The starting design is a 68-residue minibinder that rests its third and fourth helices against the chitin-binding type-4 domain of CbpD, a chitin-binding protein from Pseudomonas aeruginosa.

Target sequence: HGSMETPPSRVYGCFLEGPENPKSAACKAAVAAGGTQALYDWNGVNQGNANGNHQAVVPDGQLCGAGKALFKGLNLARSDWPSTAIAPDASGNFQFVYKASAPHATRYFDFYITKDGYNPEKPLAWSDLEPAPFCSITSVKLENGTYRMNCPLPQGKTGKHVIYNVWQRSDSPEAFYACIDVS

Starting binder sequence: MTRMEELFEEVSSLLRAGREQEAKRLLEREFKSPVDAGFVSFLAGLKDILEAYATFSNFYEYYSRLMQ

The predicted pose of the binder on its target:
């Protein structure tokens, strides 16, 4: 169980705003649609039987909520989701920090990014993502409840994008999913 | 045992006994704040004890901040 802490995933960012009184219009709408329970359960955006077959278990338009009714508020097609400005370091890399509330044996963390021309006011579909991950991490070390992962950032991306993170366990078919709103 | 762990055990015991209103009142006394009945029902319905513990831990973290 877990989600992205740095940059904050959509669900974790809304939790940090406060489930009972979120600040942003997008997080308020997410609570109105799906309740506060989804934000308290920010580490549970998962599919128990993915087994690497993510498109079979997470339907188009439901990527951010992992196809689960509890997380339907995360799927809202809005241009005003709070986003984190990110930039590569001198070597072209960025360190993603994943908060692992329950660490597991890892098969991979895959990082996808939206294609140029992505429209945030339409439901996010698998075809909106670049077909290959820009980063795939297969060896992680747990430090202070987090996995720190250094990834090269895709070149040539400007404006608002969504990074879609997939954590596939190696010791079970379970996978965890996160939308990360960046700019 | 931490206070959060003690409270989780008390709440879990009440929820296993079907005593959701008592669990809600216990939490409201602990944090001196209203607690949504929907959250209590959600917690009662979680079958994975590790997920329930993590969800409760996140709830406790938020409500502890409110007690400033």
């Amino acid at each position: 169980h877990g989600s992205m802490e740095t940059p904050p995933s959509r669900v974790y960012g809304c939790f940090l705003e406060g489930p009972e009184n979120p600040k942003s219009a997008a997080c308020k709408a997410a609570v109105a649609a799906g309740g506060t329970q989804a934000l308290y359960d920010w580490n549970g955006v998962n599919q128990g039987n993915a087994n690497g077959n993510h498109q079979a278990v997470v339907p188009d338009g439901q990527l951010c909520g992992a196809g689960k009714a509890l997380f339907k508020g995360l799927n809202l097609a809005r241009s005003d989701w709070p986003s984190t400005a990110i930039a590569p370091d001198a070597s072209g890399n960025f360190q993603f920090v994943y908060k692992a509330s329950a660490p597991h044996a890892t098969r991979y963390f895959d990082f996808y990014i939206t294609k140029d021309g992505y429209n945030p006011e339409k439901p996010l579909a698998w075809s909106d993502l670049e077909p290959a991950p820009f980063c795939s991490i297969t060896s992680v070390k747990l430090e202070n409840g987090t996995y720190r992962m250094n990834c090269p950032l895709p070149q040539g991306k400007t404006g608002k994008h969504v990074i879609y993170n997939v954590w596939q366990r190696s010791d079970s078919p379970e996978a965890f999913y996160a939308c990360i709103d960046v700019s | 045992m931490t206070r959060m762990e003690e409270l989780f055990e008390e709440v879990s015991s009440l929820l296993r006994a079907g005593r959701e209103q008592e669990a809600k009142r216990l939490l409201e006394r602990e944090f001196k704040s209203p607690v949504d009945a929907g959250f209590v029902s959600f917690l009662a319905g979680l079958k994975d004890i590790l997920e329930a513990y993590a969800t409760f831990s996140n709830f406790y973290e938020y409500y502890s901040r409110l007690m400033q």

All structures here, and all verdicts on whether binding rises, falls or holds steady, are computed rather than measured.

The binder gathers around the target's Y40, touching it with F39 from helix 3 and with T55, N58, F59 and Y62 from helix 4. The neighbouring target residue, D41, meets the binder's F42 and T55 and lies near its E51, while the binder's Y62 and Y63 reach the target's E20. Each trial makes one or more replacements in the parent sequence, the best binder so far.

Trial 1 combines T55->E and Y62->K, and the variant is predicted to bind far worse. In the parent sequence, T55 hydrogen-bonds to the target's D41, and Y62 covers its G18, P19, E20 and Y40. The variant cannot be placed reliably. An acid beside D41, the loss of a broad ring, or both could be responsible.

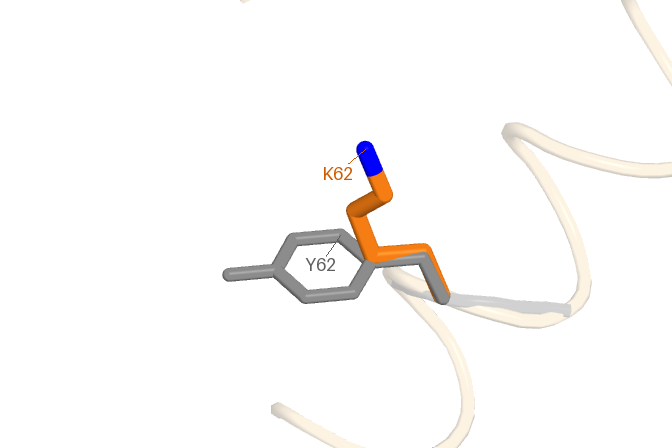
Y62->K with the old binder laid onto the new pose, the old side chain gray and the new one orange; target residues, blue in close-ups, are too distant to draw here. Each close-up shows one of several predicted models, with close polar atoms joined by dashes; the discussion ignores those that don't recur across predictions.

Trial 2, E51->D in helix 4, is predicted to be neutral. The shorter acid trades its proximity to the target's like-charged D41 for a hydrogen bond to the target's H1. Losses elsewhere may cancel this, as binder F42 leaves D41 and binder N58 loses its bond to target N43. E51 stays.

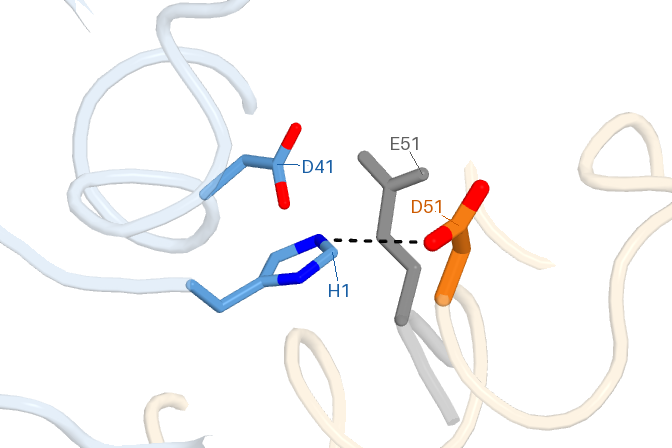
E51->D with the target's H1 and D41.

In trial 3, F39->N is expected to reduce affinity sharply. The phenylalanine lies against the target's Y40, and with asparagine no dependable binding mode emerges. A small polar amide probably cannot stand in for the aromatic surface.

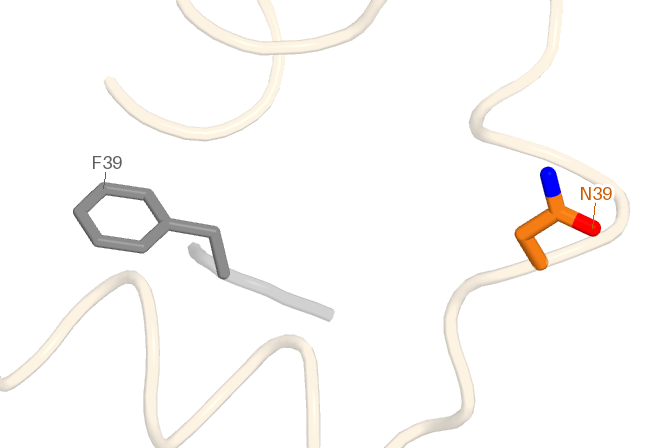
F39->N, with the old binder laid onto the new pose.

Trial 4 tests N58->F, which underperforms badly in silico. N58 nestles among the target's F15, Y40 and W42, hydrogen-bonding to W42, N43 and the Y40 backbone. Phenylalanine is bulkier and its side chain can make none of these bonds, which may be why the modelled complex becomes uncertain.

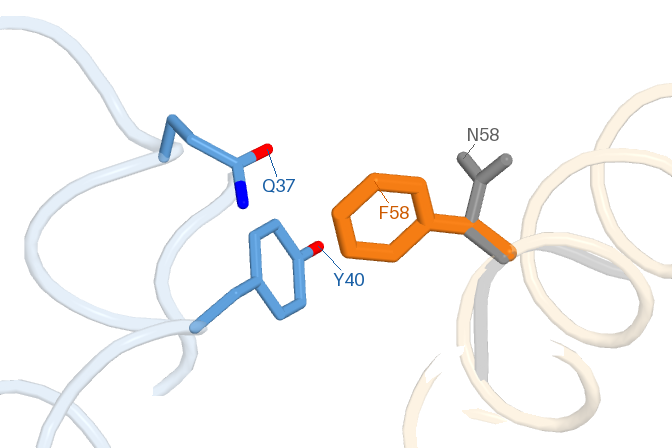
N58->F near the target's Q37 and Y40, with the old binder laid onto the new pose.

Trial 5 pairs F42->T with Y63->M and is predicted to be strongly deleterious. It removes one ring from the target's Q37, D41 and L70 and another from its E20. Without a trustworthy structure, or either replacement alone, the two effects cannot be separated.

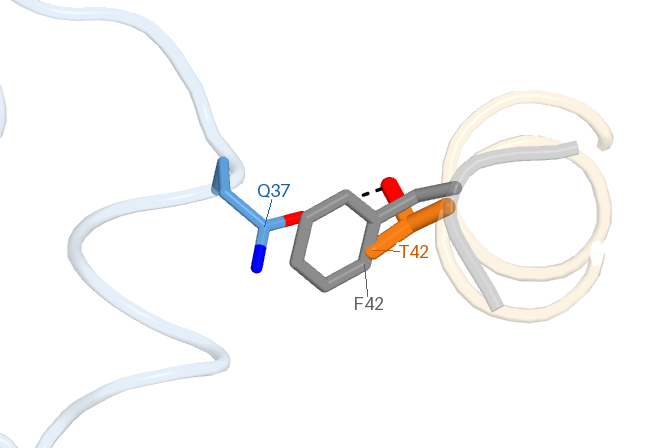
F42->T near the target's Q37, with the old binder laid onto the new pose.

With F42->H and E51->K, trial 6 is predicted to bind worse. Histidine still touches the target's Q37 and hydrogen-bonds to its D41, but gives up its L70, while the lysine only grazes D41. Binder N58 also loses its bond to target N43. The new polar contacts seem not to repay these losses.

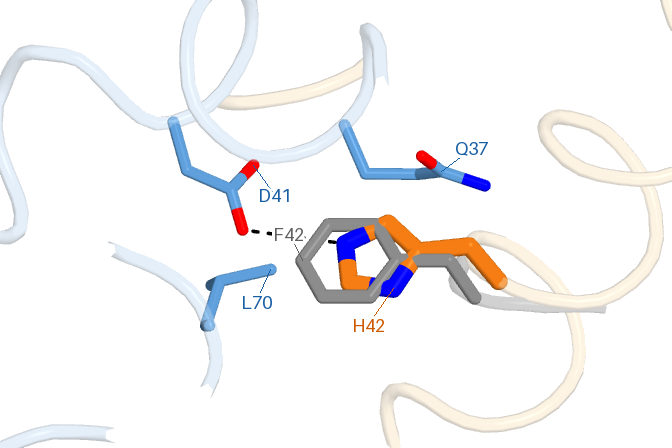
F42->H with the target's Q37, D41 and L70.

Trial 7, R65->L in helix 4, underperforms in silico. The arginine only brushes the target's L16, and leucine finds no lasting partner. The cost may be indirect, since binder F42 loses contact with target D41 and binder Y63 with target E20.

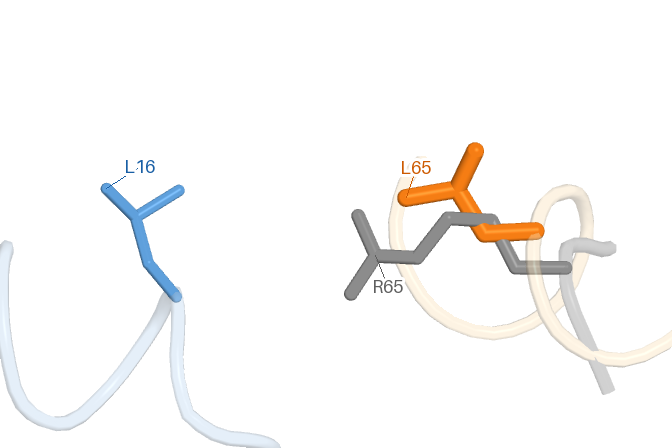
R65->L with the target's L16.

Trial 8 brings together L46->K, A54->L and Y63->R, and is expected to reduce affinity greatly. Beforehand, loop residue L46 has no stable partner, A54 skims the target's N43, and Y63 leans on its E20. The new arrangement is too uncertain for contacts to explain the result.

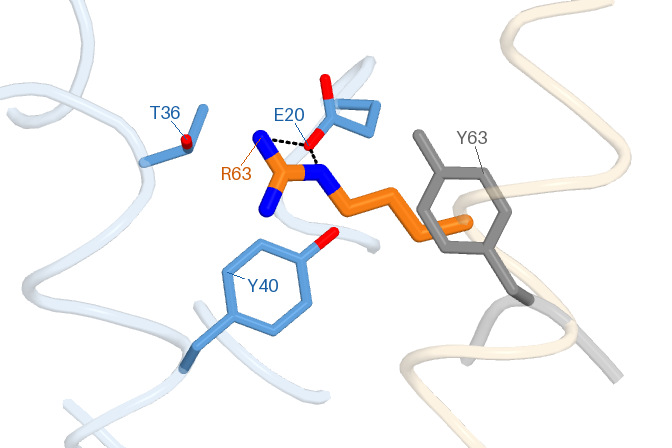
Y63->R with the target's E20, T36 and Y40.

Trial 9 joins T55->V to Y63->R and outperforms the parent sequence in silico. Valine rests against the target's D41, giving up threonine's hydrogen bond to it and its contact with target Y40. Arginine turns simple packing on the target's E20 into a salt bridge. That charge pairing is a plausible source of the gain, though neither replacement is isolated. Both are carried forward.

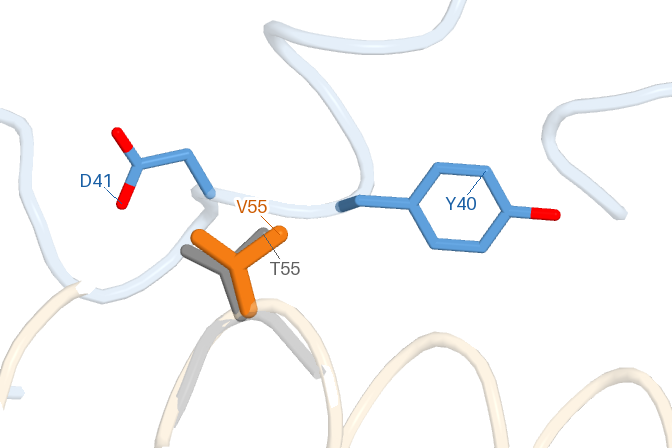
T55->V with the target's Y40 and D41.

In trial 10, G38->K in helix 3 leaves predicted binding about the same. Lysine, like glycine, makes only glancing contact with the target's Q37, so its long side chain appears to add little. G38 stays.

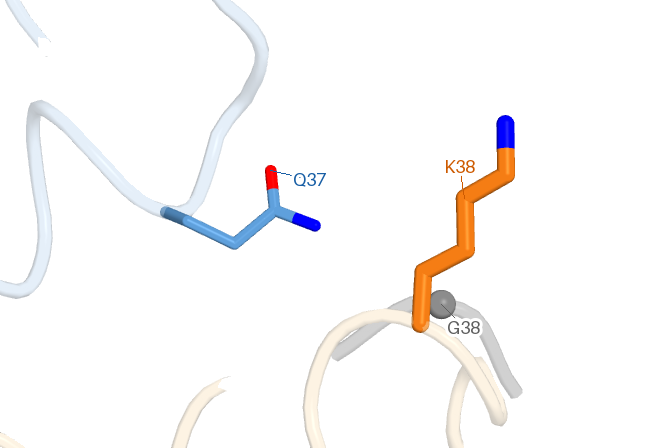
G38->K with the target's Q37.

Trial 11, R63->K, is predicted to be neutral. Lysine preserves the salt bridge to the target's E20 and also lies against that residue, suggesting that the positive charge matters more than the group carrying it. The parent sequence keeps arginine.

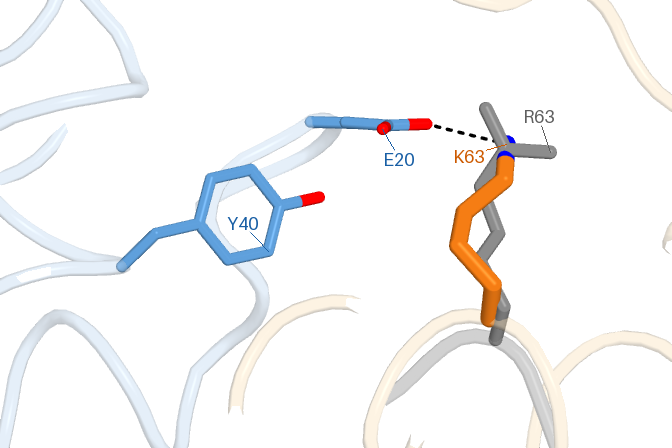
R63->K with the target's E20 and Y40.

Trial 12 makes L46->K alone, and it is expected to enhance affinity. Where leucine had no steady partner, lysine reaches from the loop to form a salt bridge with the target's D41. The close approach of binder E51 to that acid also disappears, so added attraction and reduced repulsion may both help. K46 enters the parent sequence.

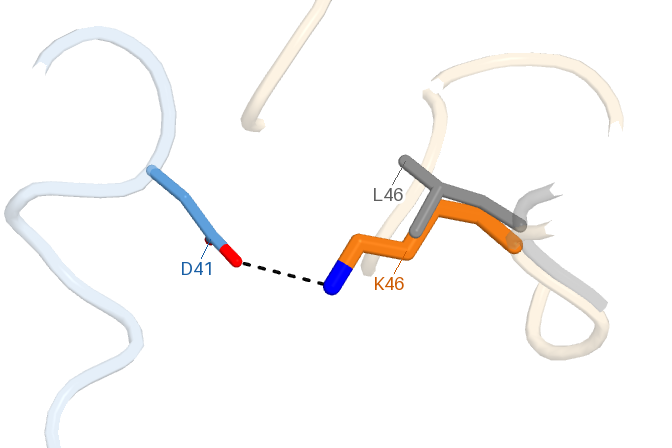
L46->K with the target's D41.

Trial 13 combines F42->H, N58->I and F59->V, and is predicted to bind much worse. The replacements alter the ring lying on the target's Q37, D41 and L70, remove the amide bonded to its Y40, W42 and N43, and shrink a partner of Y40. No reliable complex results, and the damage cannot be assigned to one position.

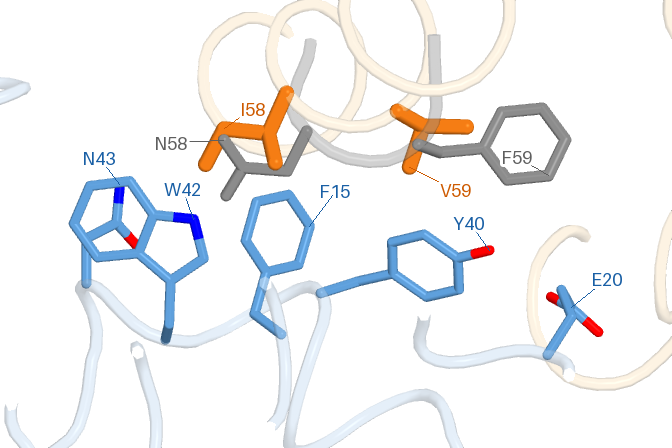
N58->I and F59->V with the target's F15, E20, Y40, W42 and N43.

In trial 14, G38->L with R63->H is predicted to be deleterious. Position 38, which in the current parent sequence hydrogen-bonds to the target's Q37 through its backbone, keeps that bond. Histidine, mostly uncharged at neutral pH, exchanges the salt bridge with target E20 for a hydrogen bond to target Y40. This exchange is the likelier cause, although it is not tested alone.

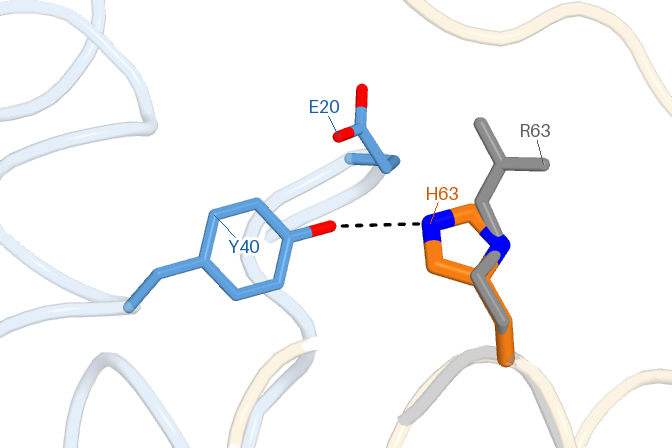
R63->H with the target's E20 and Y40.

Trial 15 makes two loop replacements, D36->T and K46->Y, and underperforms in silico. Threonine loses a faint contact with the target's Q37, and tyrosine offers the target's D41 a hydrogen bond in place of a salt bridge. Binder G38 also loses its bond to Q37, and binder F42 its contact with D41. The missing charge may therefore be only part of the cost.

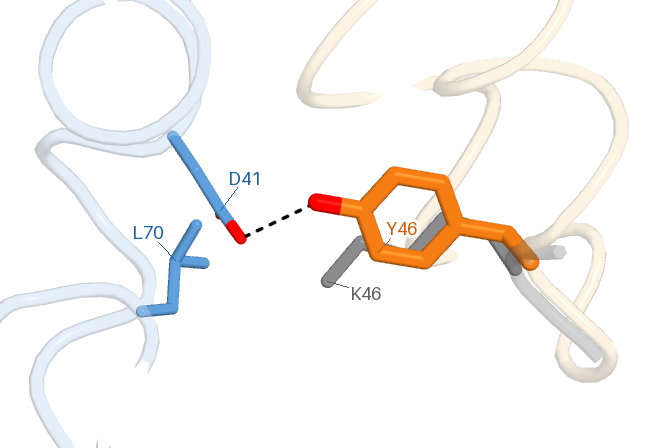
K46->Y with the target's D41 and L70.

Trial 16, A54->H with V55->Y, is predicted to bind worse. Both larger side chains touch more of the target, with histidine reaching its H1 and S101 and tyrosine its Q37, Y40 and D41. However, binder F42 parts from D41 and binder N58 loses its bond to target N43. Added bulk may disturb the existing fit even as it creates contacts.

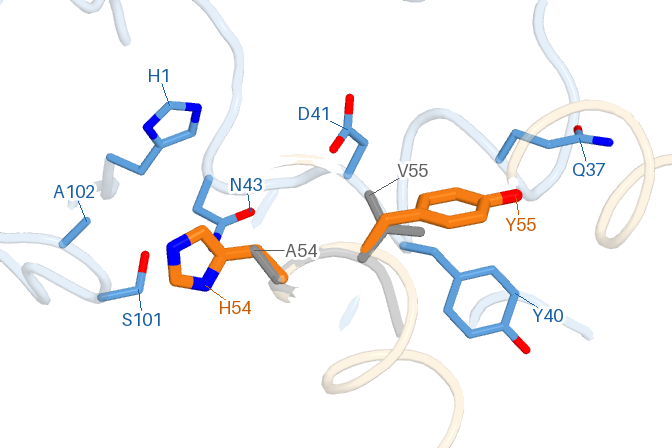
V55->Y and A54->H with the target's H1, Q37, Y40, D41, N43, S101 and A102.

In trial 17, R63->V is expected to reduce affinity severely. The short, nonpolar valine loses the salt bridge to the target's E20 and makes no lasting contact, and binder G38 loses its bond to target Q37. Set beside the neutral result for lysine, this supports a long, positive side chain here.

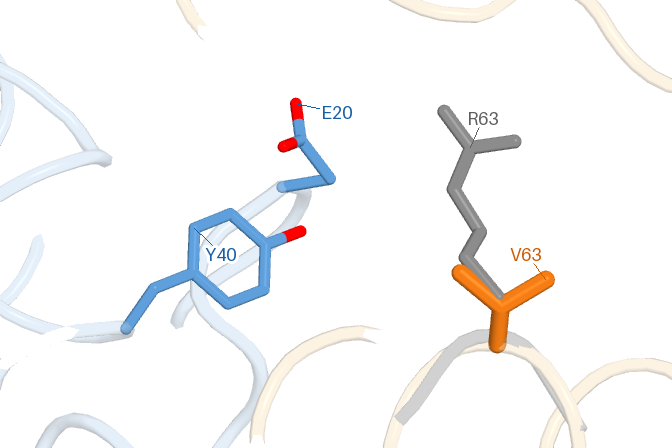
R63->V with the target's E20 and Y40.

Trial 18 combines R25->E, E51->D and A54->L, and is predicted to be beneficial. Leucine fits against the target's H1, N43 and S101, where alanine scarcely reached N43, and aspartate turns a marginal contact with H1 into a hydrogen bond. Position 25, in helix 2, has no steady target contact in either form. The gain plausibly arises around H1, but the individual shares are unknown. All three replacements are kept.

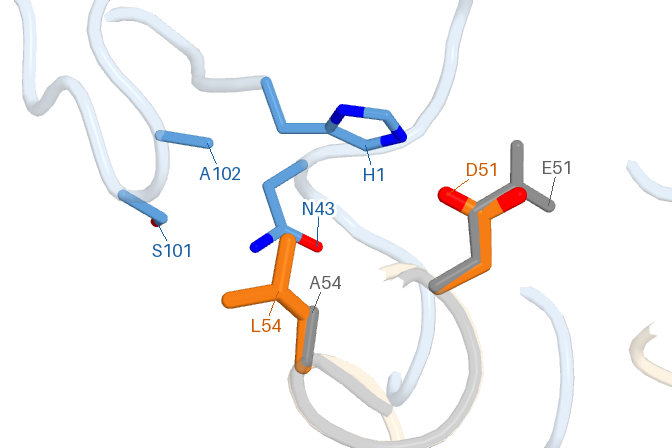
A54->L and E51->D with the target's H1, N43, S101 and A102.

The best design of the series carries R25->E, L46->K, E51->D, A54->L, T55->V and Y63->R. It is predicted to bind far better than the starting design, and its interface is modelled with confidence.

Final binder sequence: MTRMEELFEEVSSLLRAGREQEAKELLEREFKSPVDAGFVSFLAGKKDILDAYLVFSNFYEYRSRLMQ

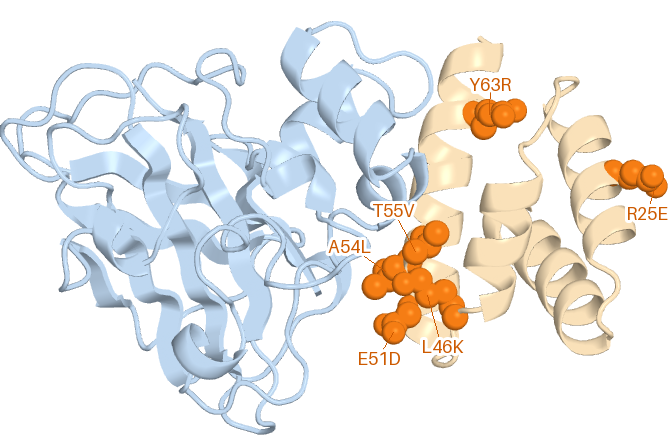
The whole final complex, with the target pale blue, the binder pale orange and side chains that differ from the start as orange spheres.

For this target, the predictions favor an aromatic core, with binder F39, F59 and Y62 around the target's Y40 and binder F42 across its Q37, D41 and L70. Within that core they favor a small hydrogen-bonding amide, binder N58, facing the target's W42 and Y40 backbone. Single replacements support F39 and N58, while the evidence for the other rings comes from combinations.

Around the core, the predictions favor positive charges opposite the target's acids: lysine at binder position 46 for D41, and arginine or lysine at 63 for E20. The best design also places a compact valine at 55, and aspartate at 51 and leucine at 54 beside the target's H1. These preferences appear to depend on context, since K46, L54 and R63 together fare very poorly in the starting background, which still has R25, E51 and T55.

The predictions argue against removing the core rings, putting a hydrophobic residue at binder position 58, or giving up the positive charges at 46, 63 and 65. They also disfavor bulky rings at 54 and 55 together, even though such rings touch more of the target.